Interviewer: The target is a yeast cell wall synthesis Kre9/Knh1-like N-terminal domain-containing protein from Fomitopsidaceae: MPYYSLLCLILTLANALTLDTPSTAWEVGDNTTVNWSSTSEDPSTFALQLYEIYYNQLYTVSDDVATSLGSLTFPVPVVSQGSAWTLRAVNASDTTQAPYAQSGVFGIWAI

The starting binder is a nanobody, numbered sequentially along its chain: DVQLVESGGGLVQPGGSLRLSCAASESPISPFPMAWYRQGPGEQRELVAVISPSGRTYYADSVKGRFTISRDNAKNMVYLLMSNLRPEDTAVYYCNRYRGGPWGQGTQVTVSS

The two are predicted to dock like this:
């Protein structure tokens, strides 16, 4: 069993895609921009999701985002208010797989 | 958990002004909408004003045009500027996260001639 064959497989499974954590809370009525960084080894597309950690609420922003865009601007969706929202980049064809990337937590509010 | 200390209350005459302060510790306020509530004698606690993380504001009808909520995220402070005070504004005033949890001791405001 060649040692570097296992090492190469491990390296090819590592994604470099990272979603930036929003630095300010989102407020309904605004547009917001999500930013990410990637390499040519990342998937060419992903679904962008919002996930609320306490109540396990899921909202799909877009199910066909080109990774090469590096950012996406959209209206803040009307979802449950709270401080524990996170962004996820997922395989749109199999959402049961682990996310390609997940951001830190941020708030979404409708005052 | 955030810790909140209200101050700046006192005895004032009708038409007077006060500025309440809310010092937060243990947790930053910047990600959260912050609010002032008040509780008059024998009454339930009621919402007075809200300020969002971006600075949008909401006021109860009874105080609209007389009270101004503000925040300083860098100092971890929330303020309530109260003008043209009336006897019915007499209450203990509390600061908290909007729809939030544990309450501080509050600060007493008494408007009396």
């Amino acid at each position: 069993m060649p040692y570097y064959s296992l090492l190469c497989l491990i390296l090819t499974l590592a994604n470099a895609l990272t979603l930036d954590t929003p630095s300010t809370a989102w407020e309904v009525g605004d547009n917001t921009t999500v930013n990410w960084s990637s390499t040519s080894e990342d998937p060419s597309t992903f679904a962008l999701q919002l996930y609320e950690i306490y109540y396990n609420q899921l909202y799909t922003v877009s199910d066909d985002v080109a990774t090469s865009l590096g950012s996406l601007t959209f209206p803040v969706p009307v979802v449950s208010q709270g401080s524990a929202w996170t962004l996820r980049a997922v395989n749109a064809s199999d959402t049961t797989q682990a996310p390609y990337a997940q951001s830190g937590v941020f708030g979404i509010w409708a005052i | 958990d955030v810790q909140l200390v209200e101050s700046g209350g006192g005895l004032v005459q009708p038409g007077g002004s006060l500025r309440l302060s809310c010092a937060a510790s243990e947790s930053p306020i910047s990600p959260f909408p912050m609010a002032w509530y008040r509780q008059g004698p024998g009454e339930q606690r009621e919402l007075v004003a809200v300020i969002s993380p971006s600075g949008r504001t909401y006021y109860a009808d009874s105080v609209k045009g007389r009270f101004t909520i503000s925040r300083d995220n860098a100092k971890n402070m929330v303020y309530l500027l109260m003008s043209n005070l009336r006897p019915e504004d007499t209450a203990v005033y509390y600061c908290n996260r909007y729809r939030g949890g544990p309450w501080g001791q509050g600060t007493q405001v008494t408007v009396s001639s």

Where do they meet?

Designer: At the target's loops. The binder's CDR2 faces target A25, E27 and D30, while residues from all three CDRs surround target W109 and I111. Every structure and outcome here is a computed prediction, untested by experiment.

Interviewer: Characterise the binding outcome of P53H, R56V and Y98T.

Designer: Impaired binding is predicted, with no reliable pose. The starting residues supply contact with target A25, salt bridges to E27 and D30, and packing against I111, respectively. Valine cannot form salt bridges, but this trial cannot apportion blame.

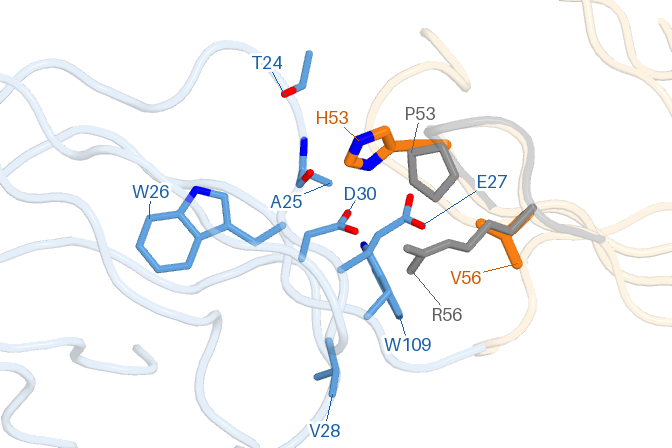
R56V and P53H overlaid on the earlier pose near target A25, E27 and D30, with old side chains gray, new ones orange and target residues blue. Only one of the repeated predictions is pictured each time, with dashes for its possible hydrogen bonds; a bond that most other predictions lack is treated as absent in the text.

Interviewer: Would P33I, S52T and P53T change binding relative to the parent sequence, our best so far?

Designer: Yes, the prediction is weaker binding and uncertain placement. P33 rests against target W109 and I111, S52 hydrogen-bonds to E27, and P53 meets A25. Removing two prolines may loosen the loops.

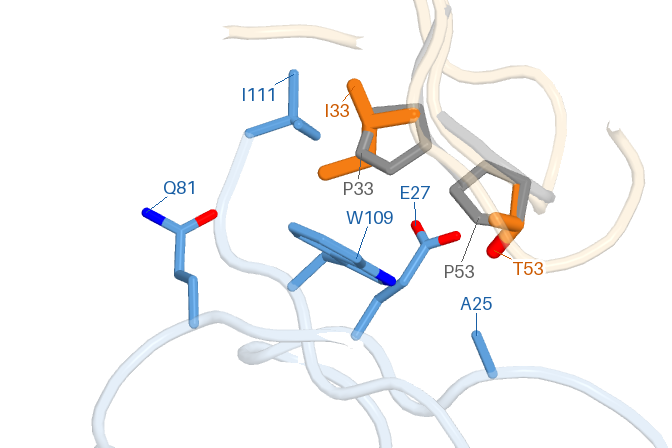
P33I and P53T overlaid on the earlier pose near target A25, W109 and I111.

Interviewer: Is the effect of S52Y on affinity positive, negative or null?

Designer: Negative, as modelled, without a dependable pose. Serine fits between target E27 and I111, where an aromatic ring probably lacks room.

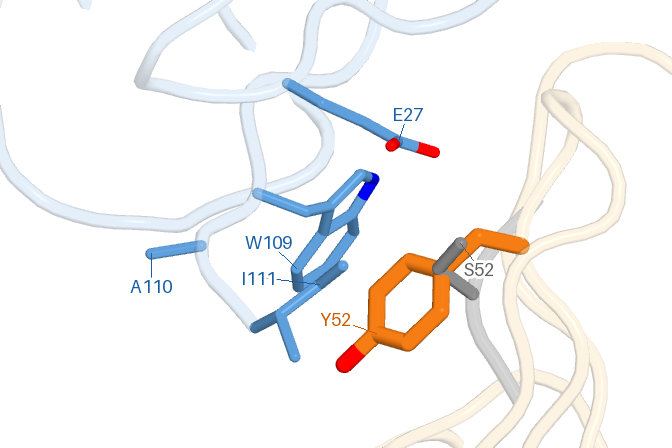
S52Y beside target E27 and I111.

Interviewer: Should we expect S54D to improve the binder?

Designer: No, expect a decline. S54 hydrogen-bonds to target E27 through both backbone and side chain. Aspartate brings like charges together, which may explain why no convincing pose emerges.

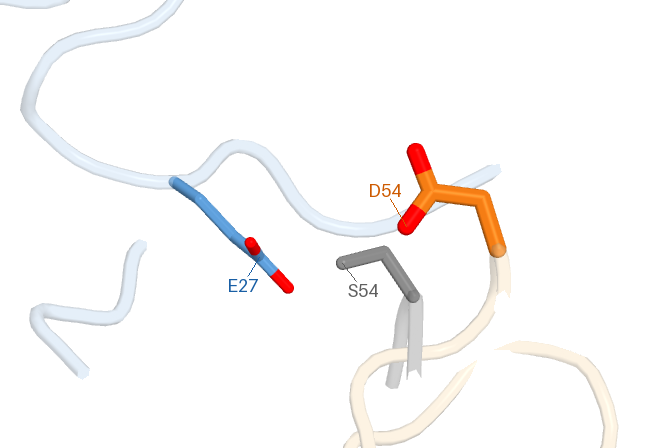
S54D beside target E27.

Interviewer: Characterise the outcome of S52R.

Designer: Predicted binding is impaired, and the docking is uncertain. Arginine could in principle pair with target E27, but as with tyrosine, its bulk seems ill suited to serine's niche.

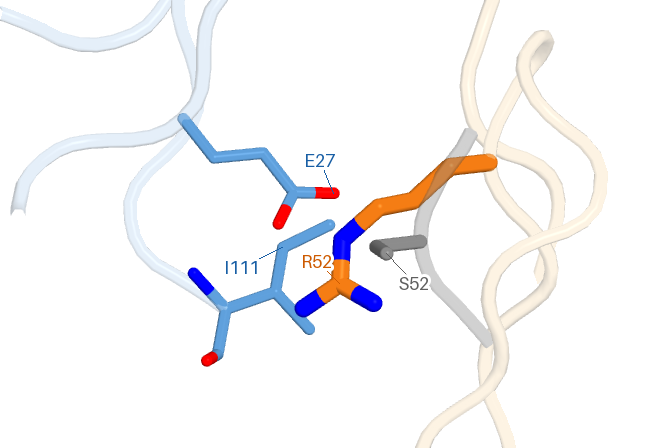
S52R near target E27 and I111.

Interviewer: Would R99S make the binder bind any differently?

Designer: Yes, more weakly by prediction, with no settled pose. R99 in CDR3 only grazes target Q81, so the contacts don't explain this.

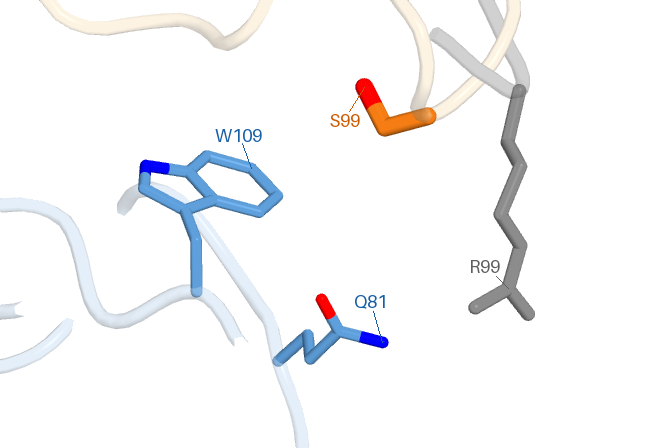
R99S near target Q81 and W109.

Interviewer: What is the effect on affinity of S54A, Y98W and R99I?

Designer: The computed effect is negative, and placement is unreliable. Alanine lacks the hydroxyl that bonds to target E27, tryptophan enlarges the ring against I111, and isoleucine removes a charge near Q81. Any could contribute.

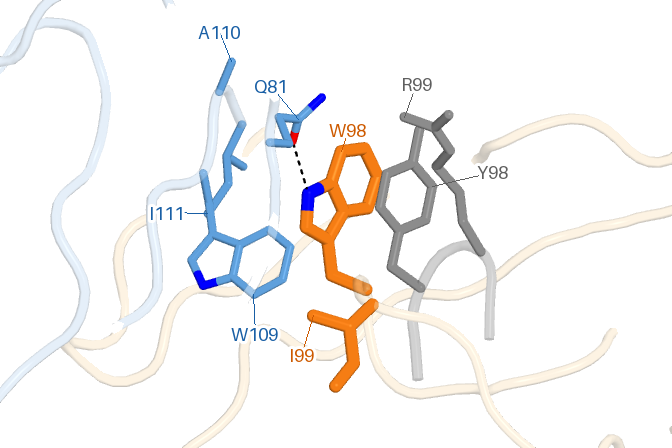
Y98W and R99I near target Q81, W109 and I111.

Interviewer: If we introduce Y58K, should the binder improve?

Designer: Yes, improvement is expected, and this becomes the parent sequence. Tyrosine in CDR2 only skims target I111, whereas lysine lies against it and hydrogen-bonds to its backbone. A flexible, positive side chain plausibly suits this last residue of the target chain. Binder F32 and P53 lose their packing with target S83 and A25.

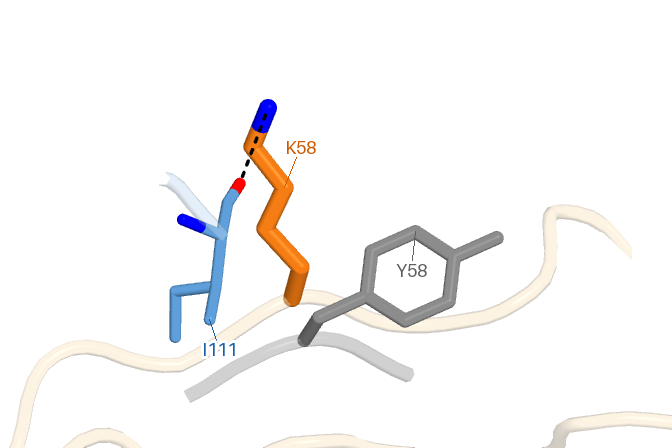
Y58K beside target I111.

Interviewer: Characterise the outcome of V50A, P53A and S54T.

Designer: Improved binding is predicted, so all three carry forward. A50 keeps valine's contact with target I111, A53 settles against A25, which proline now only brushes, and T54 bonds to D30 instead of E27. Binder P31 gains a backbone bond with target A25, and R56 shifts its hydrogen bond from target V28's backbone to G29's. Binder S52 trades its bond to target E27 for packing, and P33 leaves I111. No single substitution can take the credit.

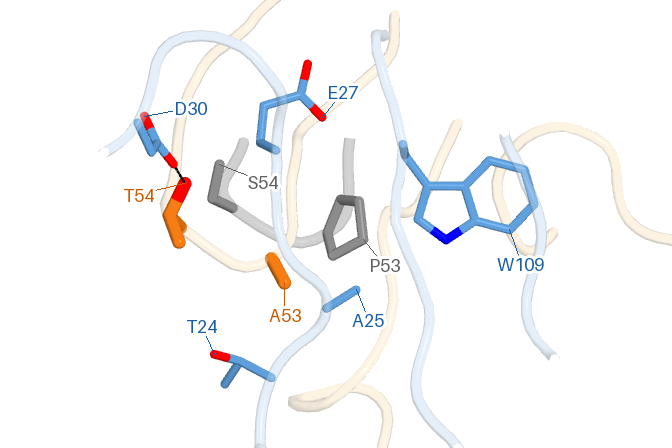
S54T and P53A near target A25, E27 and D30.

Interviewer: Would S30T, P31I and S52T bind differently from that parent sequence?

Designer: Yes, far more weakly in the prediction, with no trustworthy pose. S30 borders target T24, P31 bonds to A25, and S52 nestles against E27 and I111. All three replacements branch near the backbone and might crowd these spots.

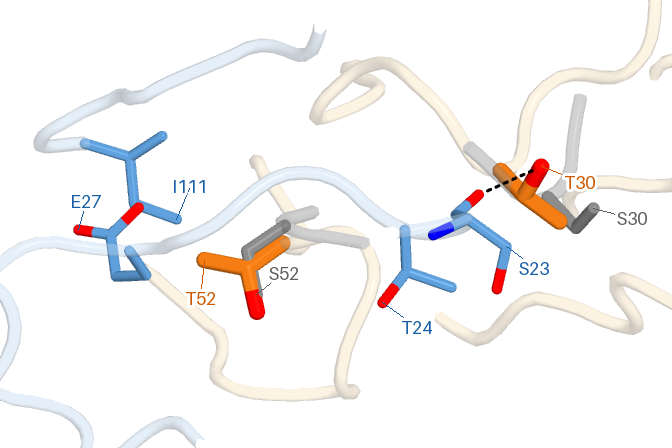
S52T and S30T near target T24, E27 and I111.

Interviewer: Is R56L positive, negative or null for affinity?

Designer: Strongly negative, as computed, leaving the pose unresolved. Arginine lies along target G29, bonds to its backbone and forms a salt bridge with D30. Leucine can make neither polar link, which likely matters on this acidic loop.

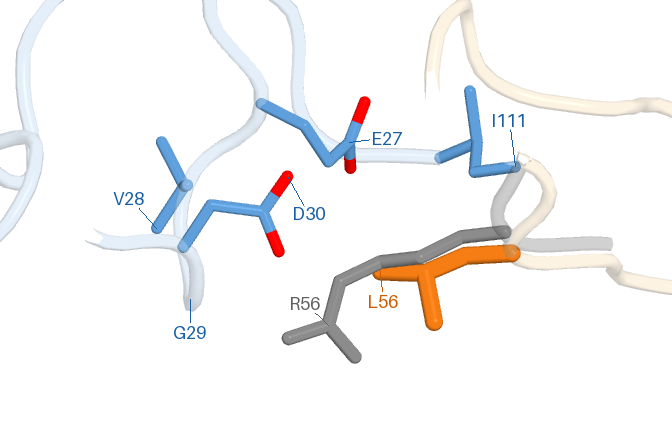
R56L near target E27, G29 and D30.

Interviewer: Should we expect a gain from S30N?

Designer: No, expect a steep decline. Like serine, asparagine makes only glancing contact around target T24. Binder P31 and P33 gain packing, but P31 loses its backbone bond to target A25, and Y98 and R99 lose contact with W109. The larger residue may displace CDR1.

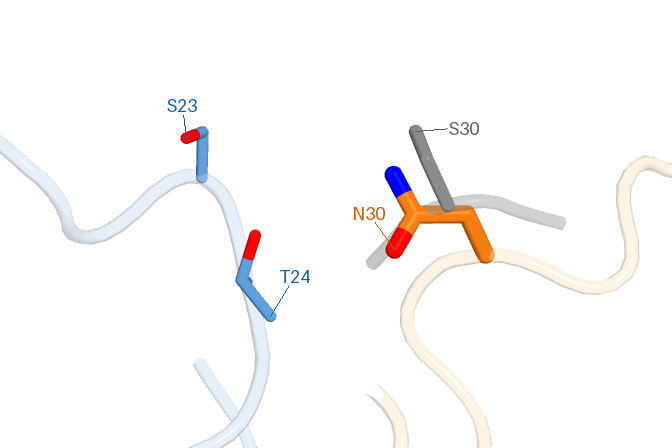
S30N beside target S23 and T24.

Interviewer: Characterise the outcome of Y98H.

Designer: Predicted binding is severely impaired. Tyrosine now spans target W109 and I111, while histidine keeps only I111. Binder P33 and R56 pick up I111, but P31's bond to target A25 and R56's packing on G29 disappear. The smaller, more polar ring probably covers this hydrophobic patch less well.

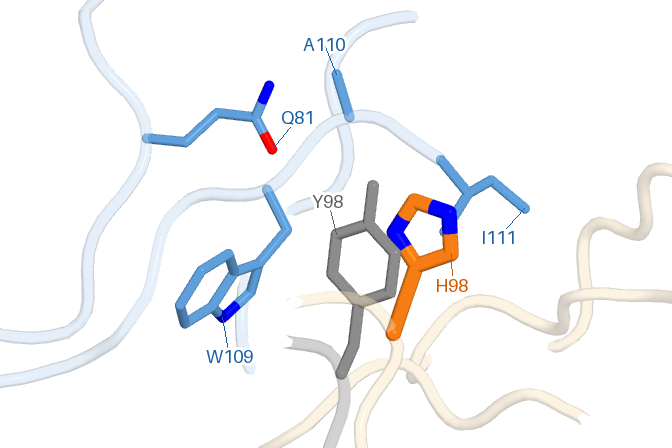
Y98H beside target W109 and I111.

Interviewer: Would P31Y, A50V and T54R alter binding?

Designer: Yes, it is modelled as much weaker, without a credible pose. The parent residues bond to target A25, touch I111 and bond to D30, respectively. Each replacement is larger, so crowding is possible.

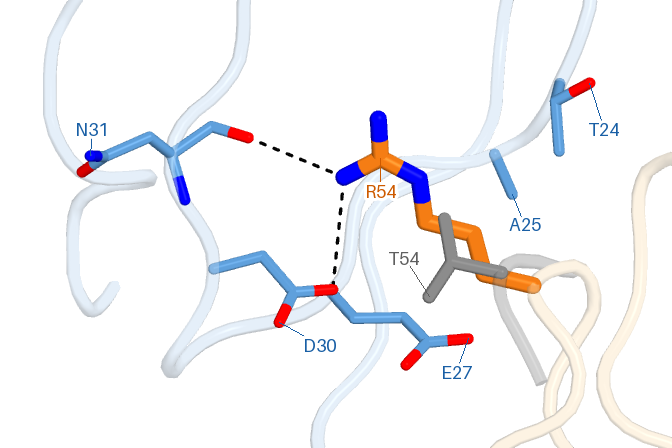
T54R near target E27 and D30.

Interviewer: What effect do P31Y, P33L and K58L have on affinity?

Designer: A large negative one is predicted, with placement in doubt. The prolines meet target A25 and W109, and lysine bonds to I111's backbone, which leucine's side chain cannot do. Their separate effects are unknown.

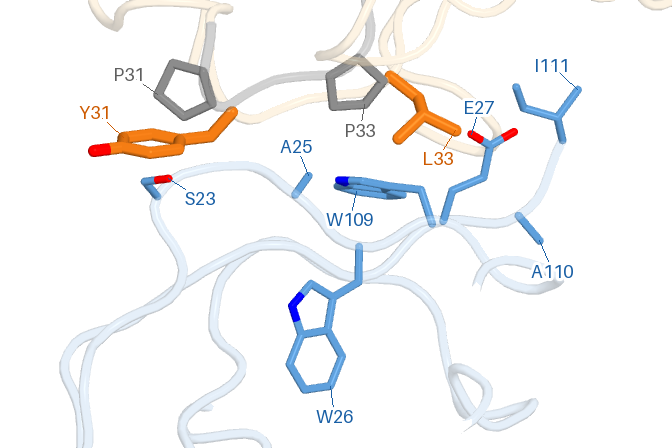
P33L and P31Y near target A25, W109 and I111.

Interviewer: Should S30Y improve the binder?

Designer: No, expect a sharp decline, with no firm pose. Although serine scarcely reaches target T24, this result and asparagine's suggest that the position needs a small residue.

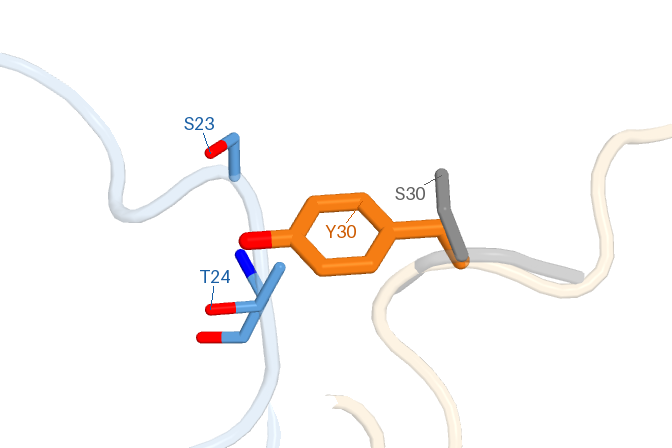
S30Y overlaid on the earlier pose near target S23 and T24.

Interviewer: Characterise the outcome of P31R.

Designer: Improved binding is predicted, giving a new parent sequence. Arginine only brushes target S23, A25 and W109, and proline's bond to A25 goes. However, binder S30 now hydrogen-bonds to the backbones of target S23 and A25. P33 regains target I111, while R99 leaves W109. The benefit seems indirect, perhaps from letting CDR1 reposition.

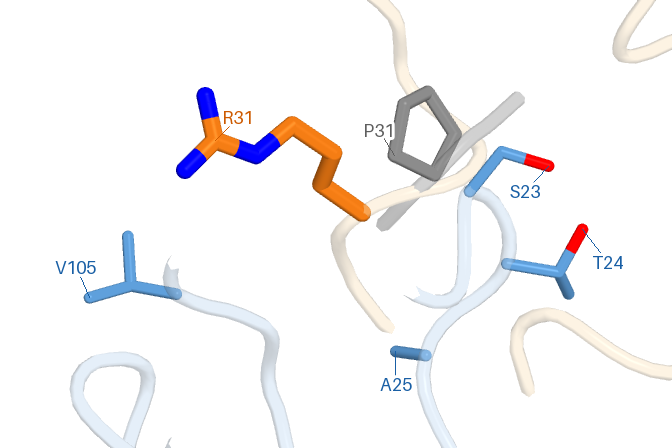
P31R near target S23, T24 and A25.

Interviewer: Would R31P, F32Y and A53T change binding?

Designer: Yes, it is expected to weaken. P31 recovers its bond to target A25, and T53 keeps alanine's contact there while adding a hydrogen bond. Y32 loses phenylalanine's faint contacts with target A25 and W109. Binder R99 regains W109, but both S30 bonds vanish, which may outweigh the gains.

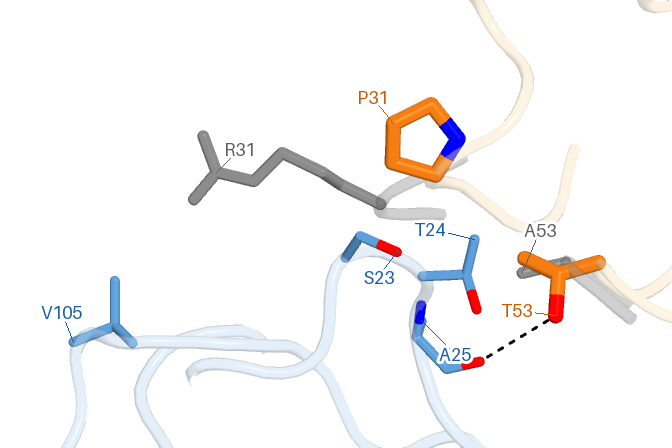
R31P and A53T near target S23, T24 and A25.

Interviewer: Which design is best overall?

Designer: The one carrying P31R, V50A, P53A, S54T and Y58K, predicted to bind far better than the start, with a confident interface: DVQLVESGGGLVQPGGSLRLSCAASESPISRFPMAWYRQGPGEQRELVAAISATGRTKYADSVKGRFTISRDNAKNMVYLLMSNLRPEDTAVYYCNRYRGGPWGQGTQVTVSS

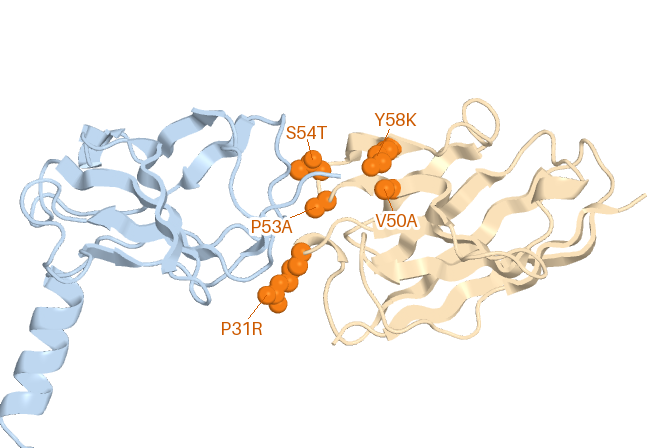
The final complex, target pale blue and binder pale orange, with side chains that differ from the start as orange spheres.

Interviewer: What does this target want from a binder?

Designer: The predictions favor a small S30 bonding to the backbone of target S23 and A25, apparently helped by arginine at binder position 31. In CDR2 they favor compact S52 and A53 against target E27 and A25, with T54's hydroxyl and R56's positive charge engaging D30. Around target W109 and I111 they favor P33 against both, and Y98's ring and K58's long side chain against I111, though lysine's hydrogen bond is not evident in the final interface.

They disfavor bulk at binder positions 30 and 52, negative charge at 54, a hydrophobic replacement for R56, histidine at 98 and serine at 99. Even residues that hardly touch the target can matter, so judge each substitution by what happens to its neighbors too.